# Recognition of a putative pre-16S rRNA nuclease by a helical minibinder

The target was a putative pre-16S rRNA nuclease from Candidatus Berkelbacteria. Its site combined a helical surface, bearing both hydrophobic and charged side chains, with neighboring polar loops.

Target sequence: MRSKSMKILGLDVGQRRIGVAKASDGTVASFGIVESANLSEAIQKIGQICRQEQIEKIVVGLPRYRHTLQADKIHKFALELAKNLAMAVEFVDETLTSKEAERLLAESGLNPKSKKFKEEVDKLSAKMILEQYLNQ

Starting binder, 94 residues: SREEESDRALNLLIEFASAVRELAERYPDGESERRYQRLHSLVREIIAGDAPISPSEIEELMRLVDRFERRFGGLSPELREVIEELREALRRLQ

Structure prediction before any mutation:
Amino acid sequence: MRSKSMKILGLDVGQRRIGVAKASDGTVASFGIVESANLSEAIQKIGQICRQEQIEKIVVGLPRYRHTLQADKIHKFALELAKNLAMAVEFVDETLTSKEAERLLAESGLNPKSKKFKEEVDKLSAKMILEQYLNQ
Amino acid sequence: SREEESDRALNLLIEFASAVRELAERYPDGESERRYQRLHSLVREIIAGDAPISPSEIEELMRLVDRFERRFGGLSPELREVIEELREALRRLQ
């Protein structure tokens, strides 16, 4: 009865951290943070999550302006993910998700300059990216 | 490791290019525009390639950093901070 539900991983790819969210049966939840020293380590960690959570598709947020250098780096990362993991990878325009996540977390009681706050923003942003994908 | 140092340098280059683009749009001139286009092209090639950043690329990047610091360093404390980190990262690759 649960066999046809697609499990999707949503990624907010940042300079230092990758926010991770998971969708199953249409329900989206923040999942965690991936920190890595390099591209190869990041791909390995994401691959491990995909195997453990039985992920069938990855969704990656892209900045509104695709010609930016950050968008180019995210594009290359996603291509390497798709190739190395043999998985479908799709993009969502994520221009405002980080600012929206910061706004929602502003009353959390956490220091906005803290690592904890930034990690919570990244996780929520990944969740919002995945929600946007599912509502298209 | 060398891969870690390269990734850090690349991340800082992207931050630097973004900061410079914003400043160049706010304070336009032909020389800044030409230098930004060169910086953008160079970093884009580095992103697309798998080879380490070459010594000649590091030298050109250092010159671009010096030129943009001269032009915009007094206008942005954030740019100055990125420049300090970027210089260190590029030096470690030499």

Binder helix 1 ran past the target's A37 to L39 segment and Q15 loop, while helix 2 lay against target L69, D72 and K76. All structures and effects described here were computed, with each outcome decided by prediction rather than by an assay.

## Polar contacts along helix 1

E4M was predicted to be strongly unfavorable for binding. Binder E4 had rested against target A37, whereas the mutant could not be placed reliably on the target. The position may prefer a polar side chain, and the starting design remained the current lead.

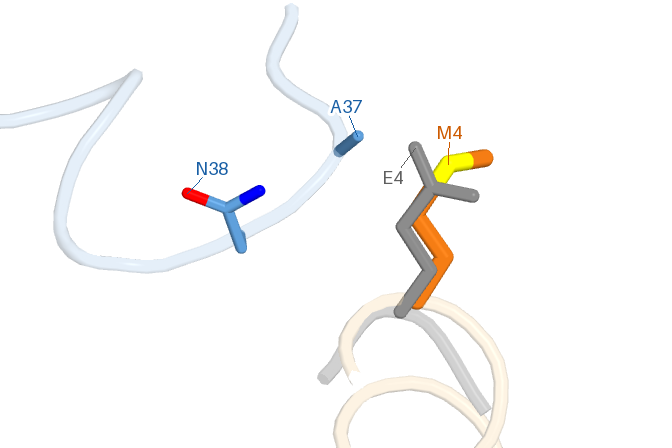
E4M laid onto the earlier pose near target A37 and N38, with the old side chain gray, the new one orange and target residues blue. Throughout, dashed lines are the polar contacts of just the one model drawn; some don't hold up in repeat predictions, and the text doesn't count them.

Judged against the current lead, N11E diminished predicted binding. Binder N11 had touched target Q15 and hydrogen-bonded to K73. Glutamate might have paired with that lysine, but it is longer and lacks the amide's hydrogen-bond donor. No dependable pose emerged to test this explanation.

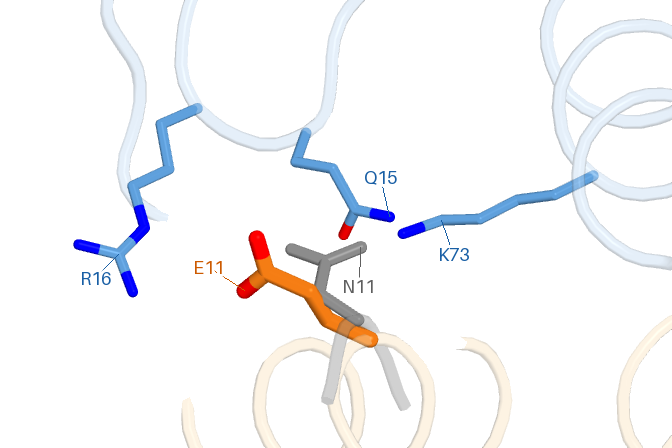
N11E with target Q15, R16 and K73.

## The end of helix 2

The A48F mutant was expected to bind more tightly than the current lead, and replaced it. Binder A48 had offered target K76 only a backbone hydrogen bond; the phenyl ring lay against both D72 and K76, probably covering their aliphatic portions. Binder I47 and G49 lost their backbone bonds to K76, but I47 now nestled against that lysine, and E3 gained a hydrogen bond to the target S40 backbone.

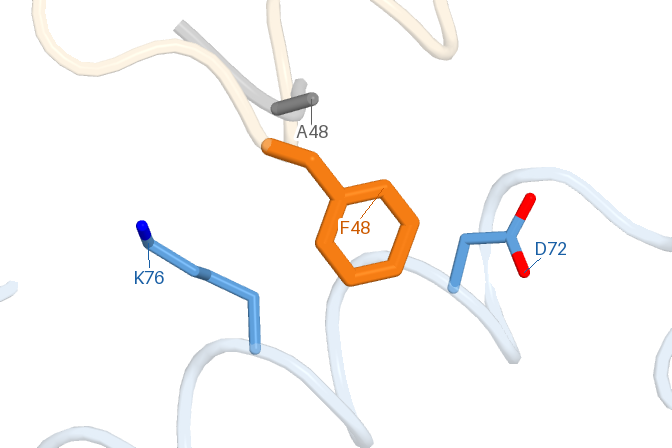
A48F with target D72 and K76.

## Facing the target's A37 to L39 segment

In this model, E4D+D7Y appeared to leave the binder better at binding, and both edits joined F48 in the current lead. Binder D4 kept the contact with target A37 and added a hydrogen bond to N38. Where D7 had touched target N38, the larger Y7 also reached A37, L39 and K73. Binder N11 gained a hydrogen bond to the target Q15 backbone. Neither edit was tried alone, so the credit belonged to the pair.

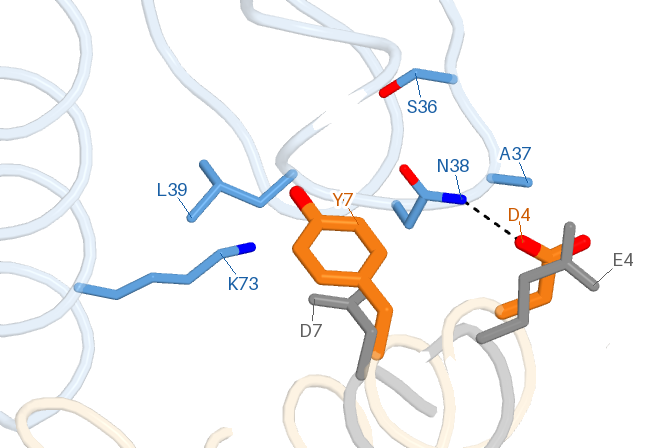
E4D+D7Y with target S36, A37, N38, L39 and K73.

## Around target L69

I47N was predicted to be highly unfavorable for binding. Binder I47 had fitted among target L69, D72, K73 and K76, while N47 made only a backbone hydrogen bond to K76. The binder's D50 salt bridge and some D4 and Y7 packing also vanished, and new salt bridges from binder E15 and E85 to target R16 did not compensate. This niche appeared to need nonpolar bulk.

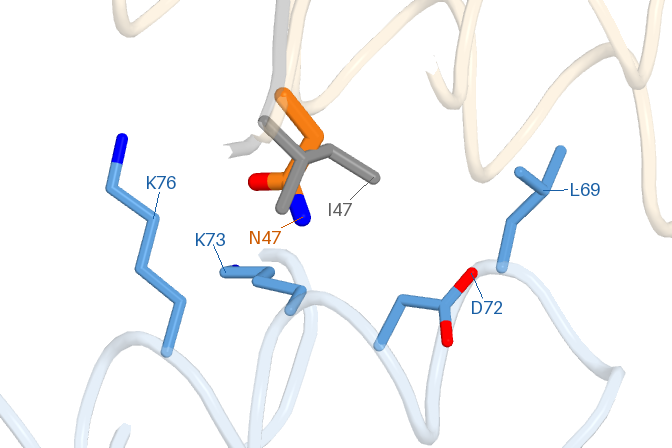
I47N with target L69, D72, K73 and K76.

Compared with the current lead, S18D+H40N conferred essentially no change in modelled binding and was not kept. Binder position 18 had no lasting target contact either way. N40 stayed against target L69 but lacked the histidine's hydrogen bond to the H67 backbone, suggesting that this bond was dispensable here.

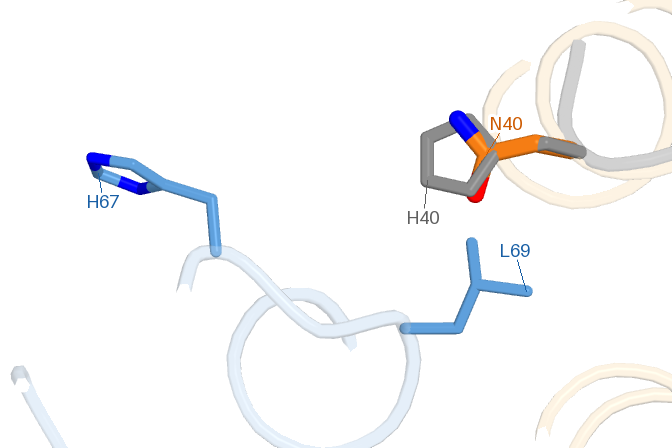
H40N with target H67 and L69.

The S18D+V65A mutant was expected to bind about as well as the current lead, which stayed in place. Neither binder position, 18 in helix 1 or 65 in helix 3, engaged the target consistently before or after.

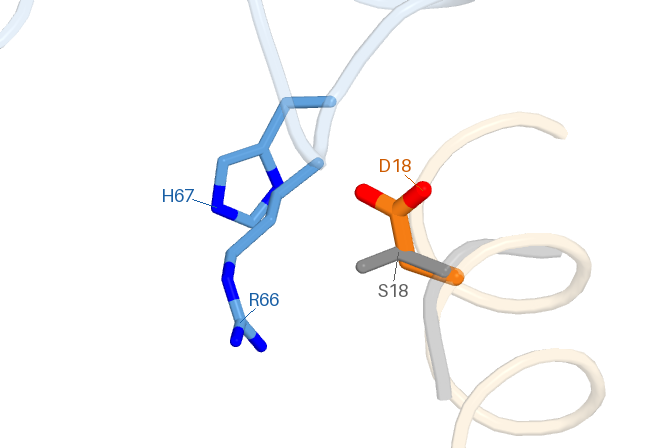
S18D with target R66 and H67.

In the model, A17G+H40N appeared to leave the binder much worse at binding. Binder A17 had grazed target L69, and G17 held no contact. N40 again touched L69 without bonding to H67, and binder I47 lost its hold on L69. Trimming two side chains around the same leucine may have loosened the whole patch.

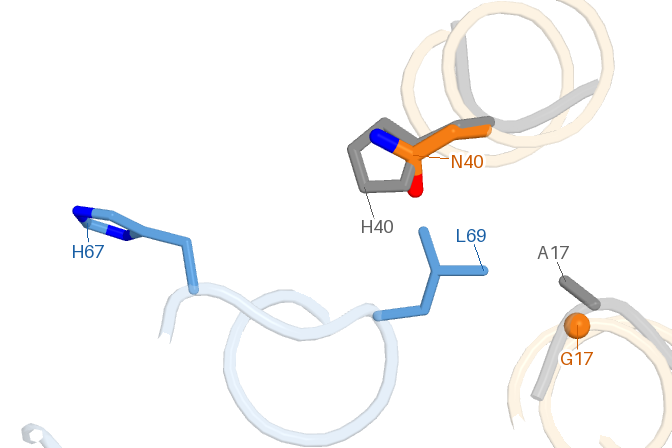
A17G+H40N with target H67 and L69.

S18D alone was predicted to be neutral for binding and was set aside. Binder S18 had no regular partner, and the aspartate only brushed target R66, apparently too lightly for their opposite charges to matter.

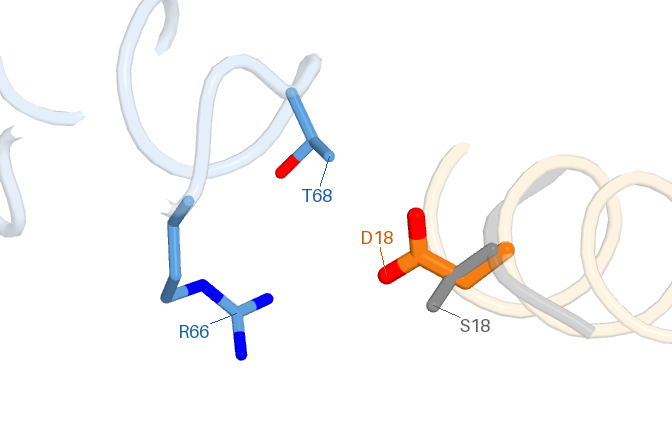
S18D with target R66 and T68.

Judged against the current lead, I47K sharply diminished computed binding. Binder I47 had been seated among target L69, D72, K73 and K76, but the mutant had no trustworthy placement. Lysine would bring positive charge near the target's lysines and, like asparagine, probably could not replace the branched hydrocarbon's fit.

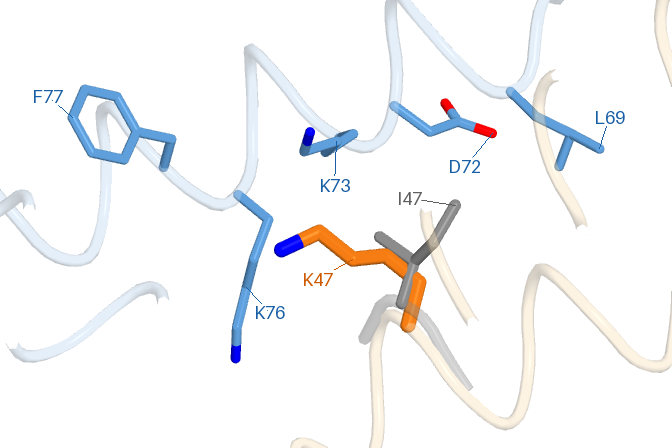
I47K laid onto the earlier pose, with target L69, D72, K73, K76 and F77.

The A17G mutant was expected to bind about as well as the current lead and was not adopted. Binder G17 skimmed target L69 much as alanine had. Since H40N had also been tolerated alongside S18D, the large loss with A17G+H40N seemed to arise from the combination.

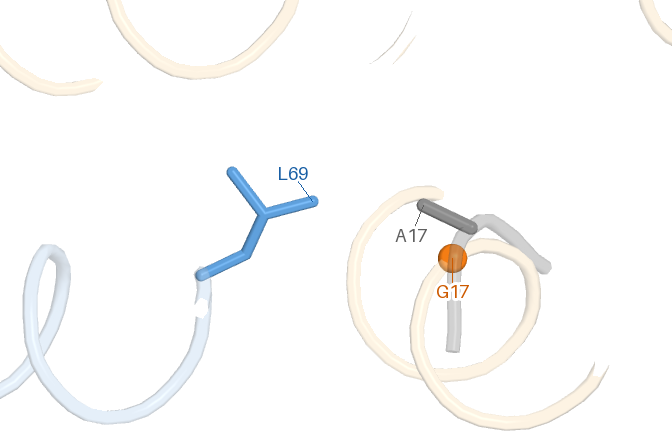
A17G with target L69.

## The two ends of the interface

In this model, E3I appeared to make the binder far worse at binding. Binder E3 had lain against target N38 and hydrogen-bonded to S40; isoleucine, with no polar group, did neither. Binder D4 shifted its packing from target A37 to N38, and I47 parted from target K76. New contacts from binder I14 and E85 to the target's Q15 loop did not offset the losses.

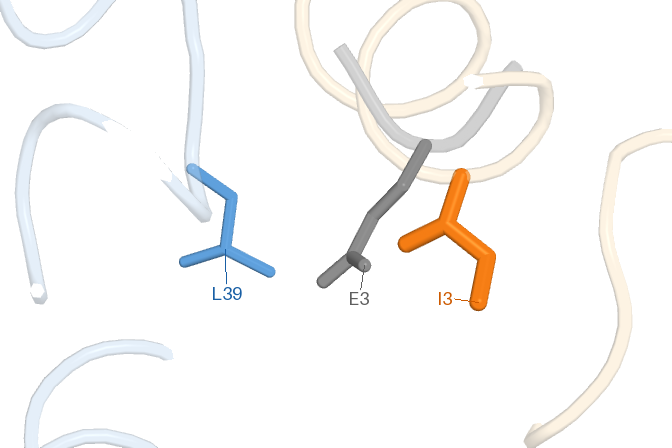
E3I with target L39, the old binder laid onto the new pose.

F48H was predicted to be very unfavorable for binding. Binder H48 kept the contact with target D72 but not K76, suggesting that the smaller, more polar ring covered this surface poorly. Farther away, binder E3 lost target N38 and S40, and D4 lost A37, although helix 1 gained other contacts with N38, Q15 and R16.

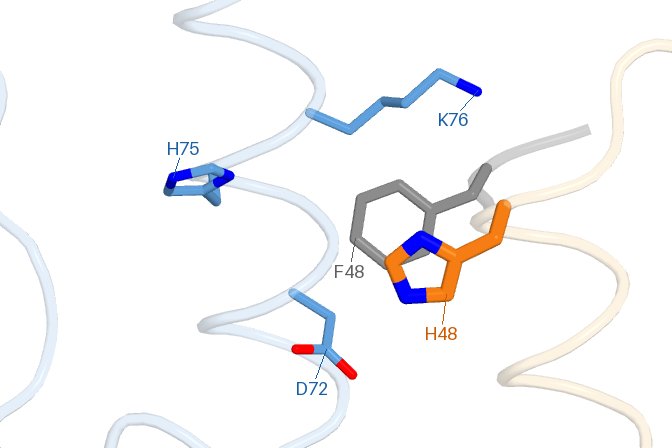
F48H with target D72, H75 and K76.

Relative to the current lead, E15Q+F48V greatly diminished predicted binding. Binder residue 15 only grazed target Q15 in either form. V48 had a backbone hydrogen bond to target K76 in place of the ring's packing, the pose moved, and binder I47 lost contact with K76. Given F48H, removing the phenyl ring was the likelier cause, though the edits were not separated.

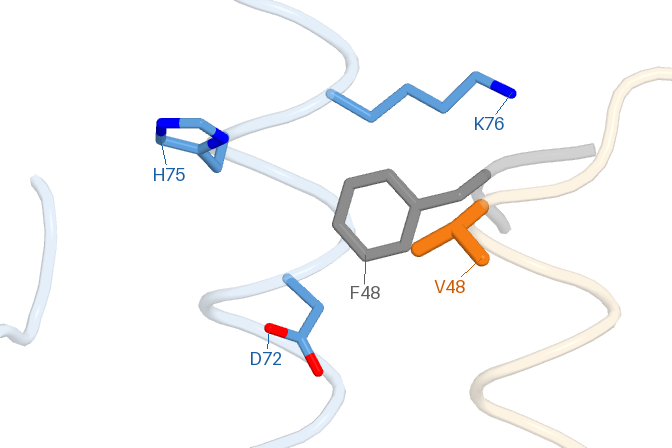
F48V with target D72, H75 and K76.

## Beside target N38 and S40

The E3P mutant was expected to bind less tightly than the current lead. Binder P3 lost the hydrogen bond to target S40 but still touched N38, which may explain why it cost less than isoleucine. Proline is also generally tolerated in a helix's first turn.

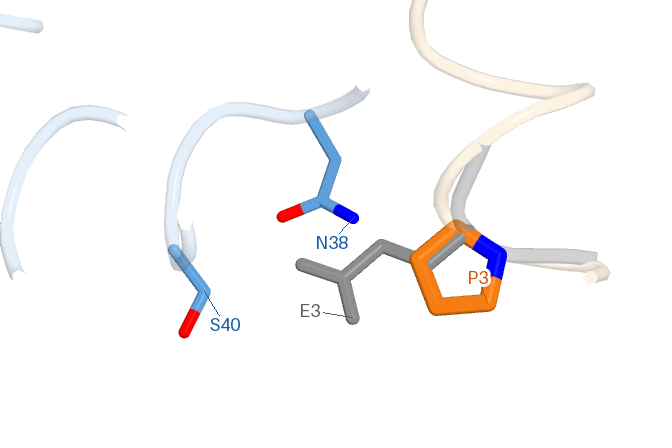
E3P with target N38 and S40.

In the model, E3T appeared to leave the binder much worse at binding. Binder T3 held neither target N38 nor S40. Polarity alone seemed insufficient, perhaps because the short, branched threonine lacked glutamate's reach and charge.

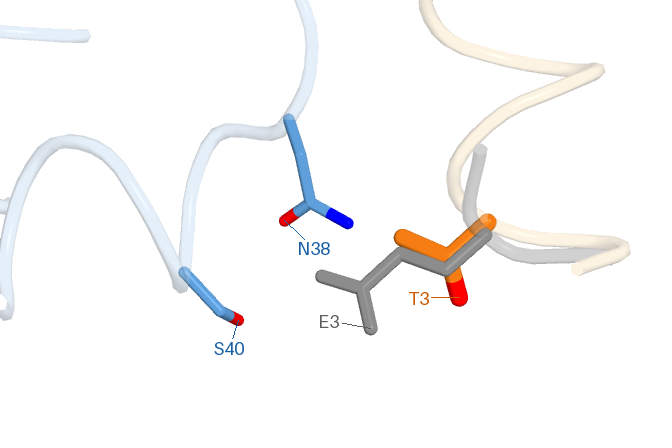
E3T with target N38 and S40.

## The interface as a whole

The best design carried E4D+D7Y+A48F. It was predicted to bind far better than the starting design, with a confidently modelled interface.

Final sequence: SREDESYRALNLLIEFASAVRELAERYPDGESERRYQRLHSLVREIIFGDAPISPSEIEELMRLVDRFERRFGGLSPELREVIEELREALRRLQ

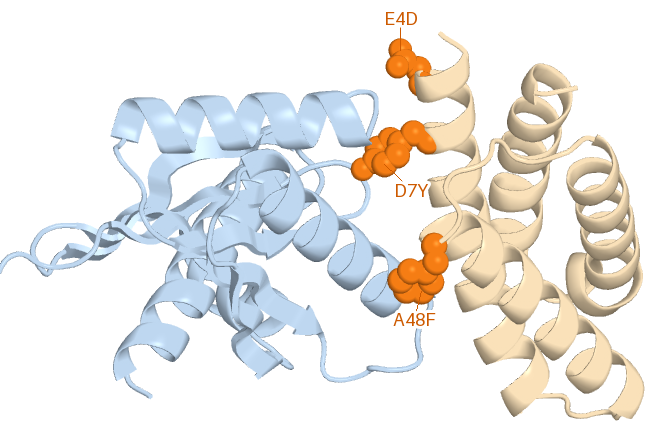
The final complex, with the target pale blue, the binder pale orange and side chains that differ from the start as orange spheres.

The predictions favored a binder that covered the target's L69 to K76 surface with nonpolar side chains: isoleucine at 47 and phenylalanine at 48, accompanied by I14 and V43, which were never varied. At the rim, binder R44 and D50, also unedited, formed salt bridges with target D72 and K76. Along helix 1, the predictions favored glutamate at 3 to reach target S40, the short acidic D4 together with aromatic Y7 across target A37 to L39, and an amide at 11 linking target Q15 and K73.

They disfavored polar or charged replacements at binder position 47, smaller side chains at 48, methionine at 4, glutamate at 11 and every replacement tried for E3. Positions 18 and 65 tolerated their edits without gain. Around target L69, the predictions argued against shrinking binder A17 and H40 together, even though each edit had seemed harmless in another setting.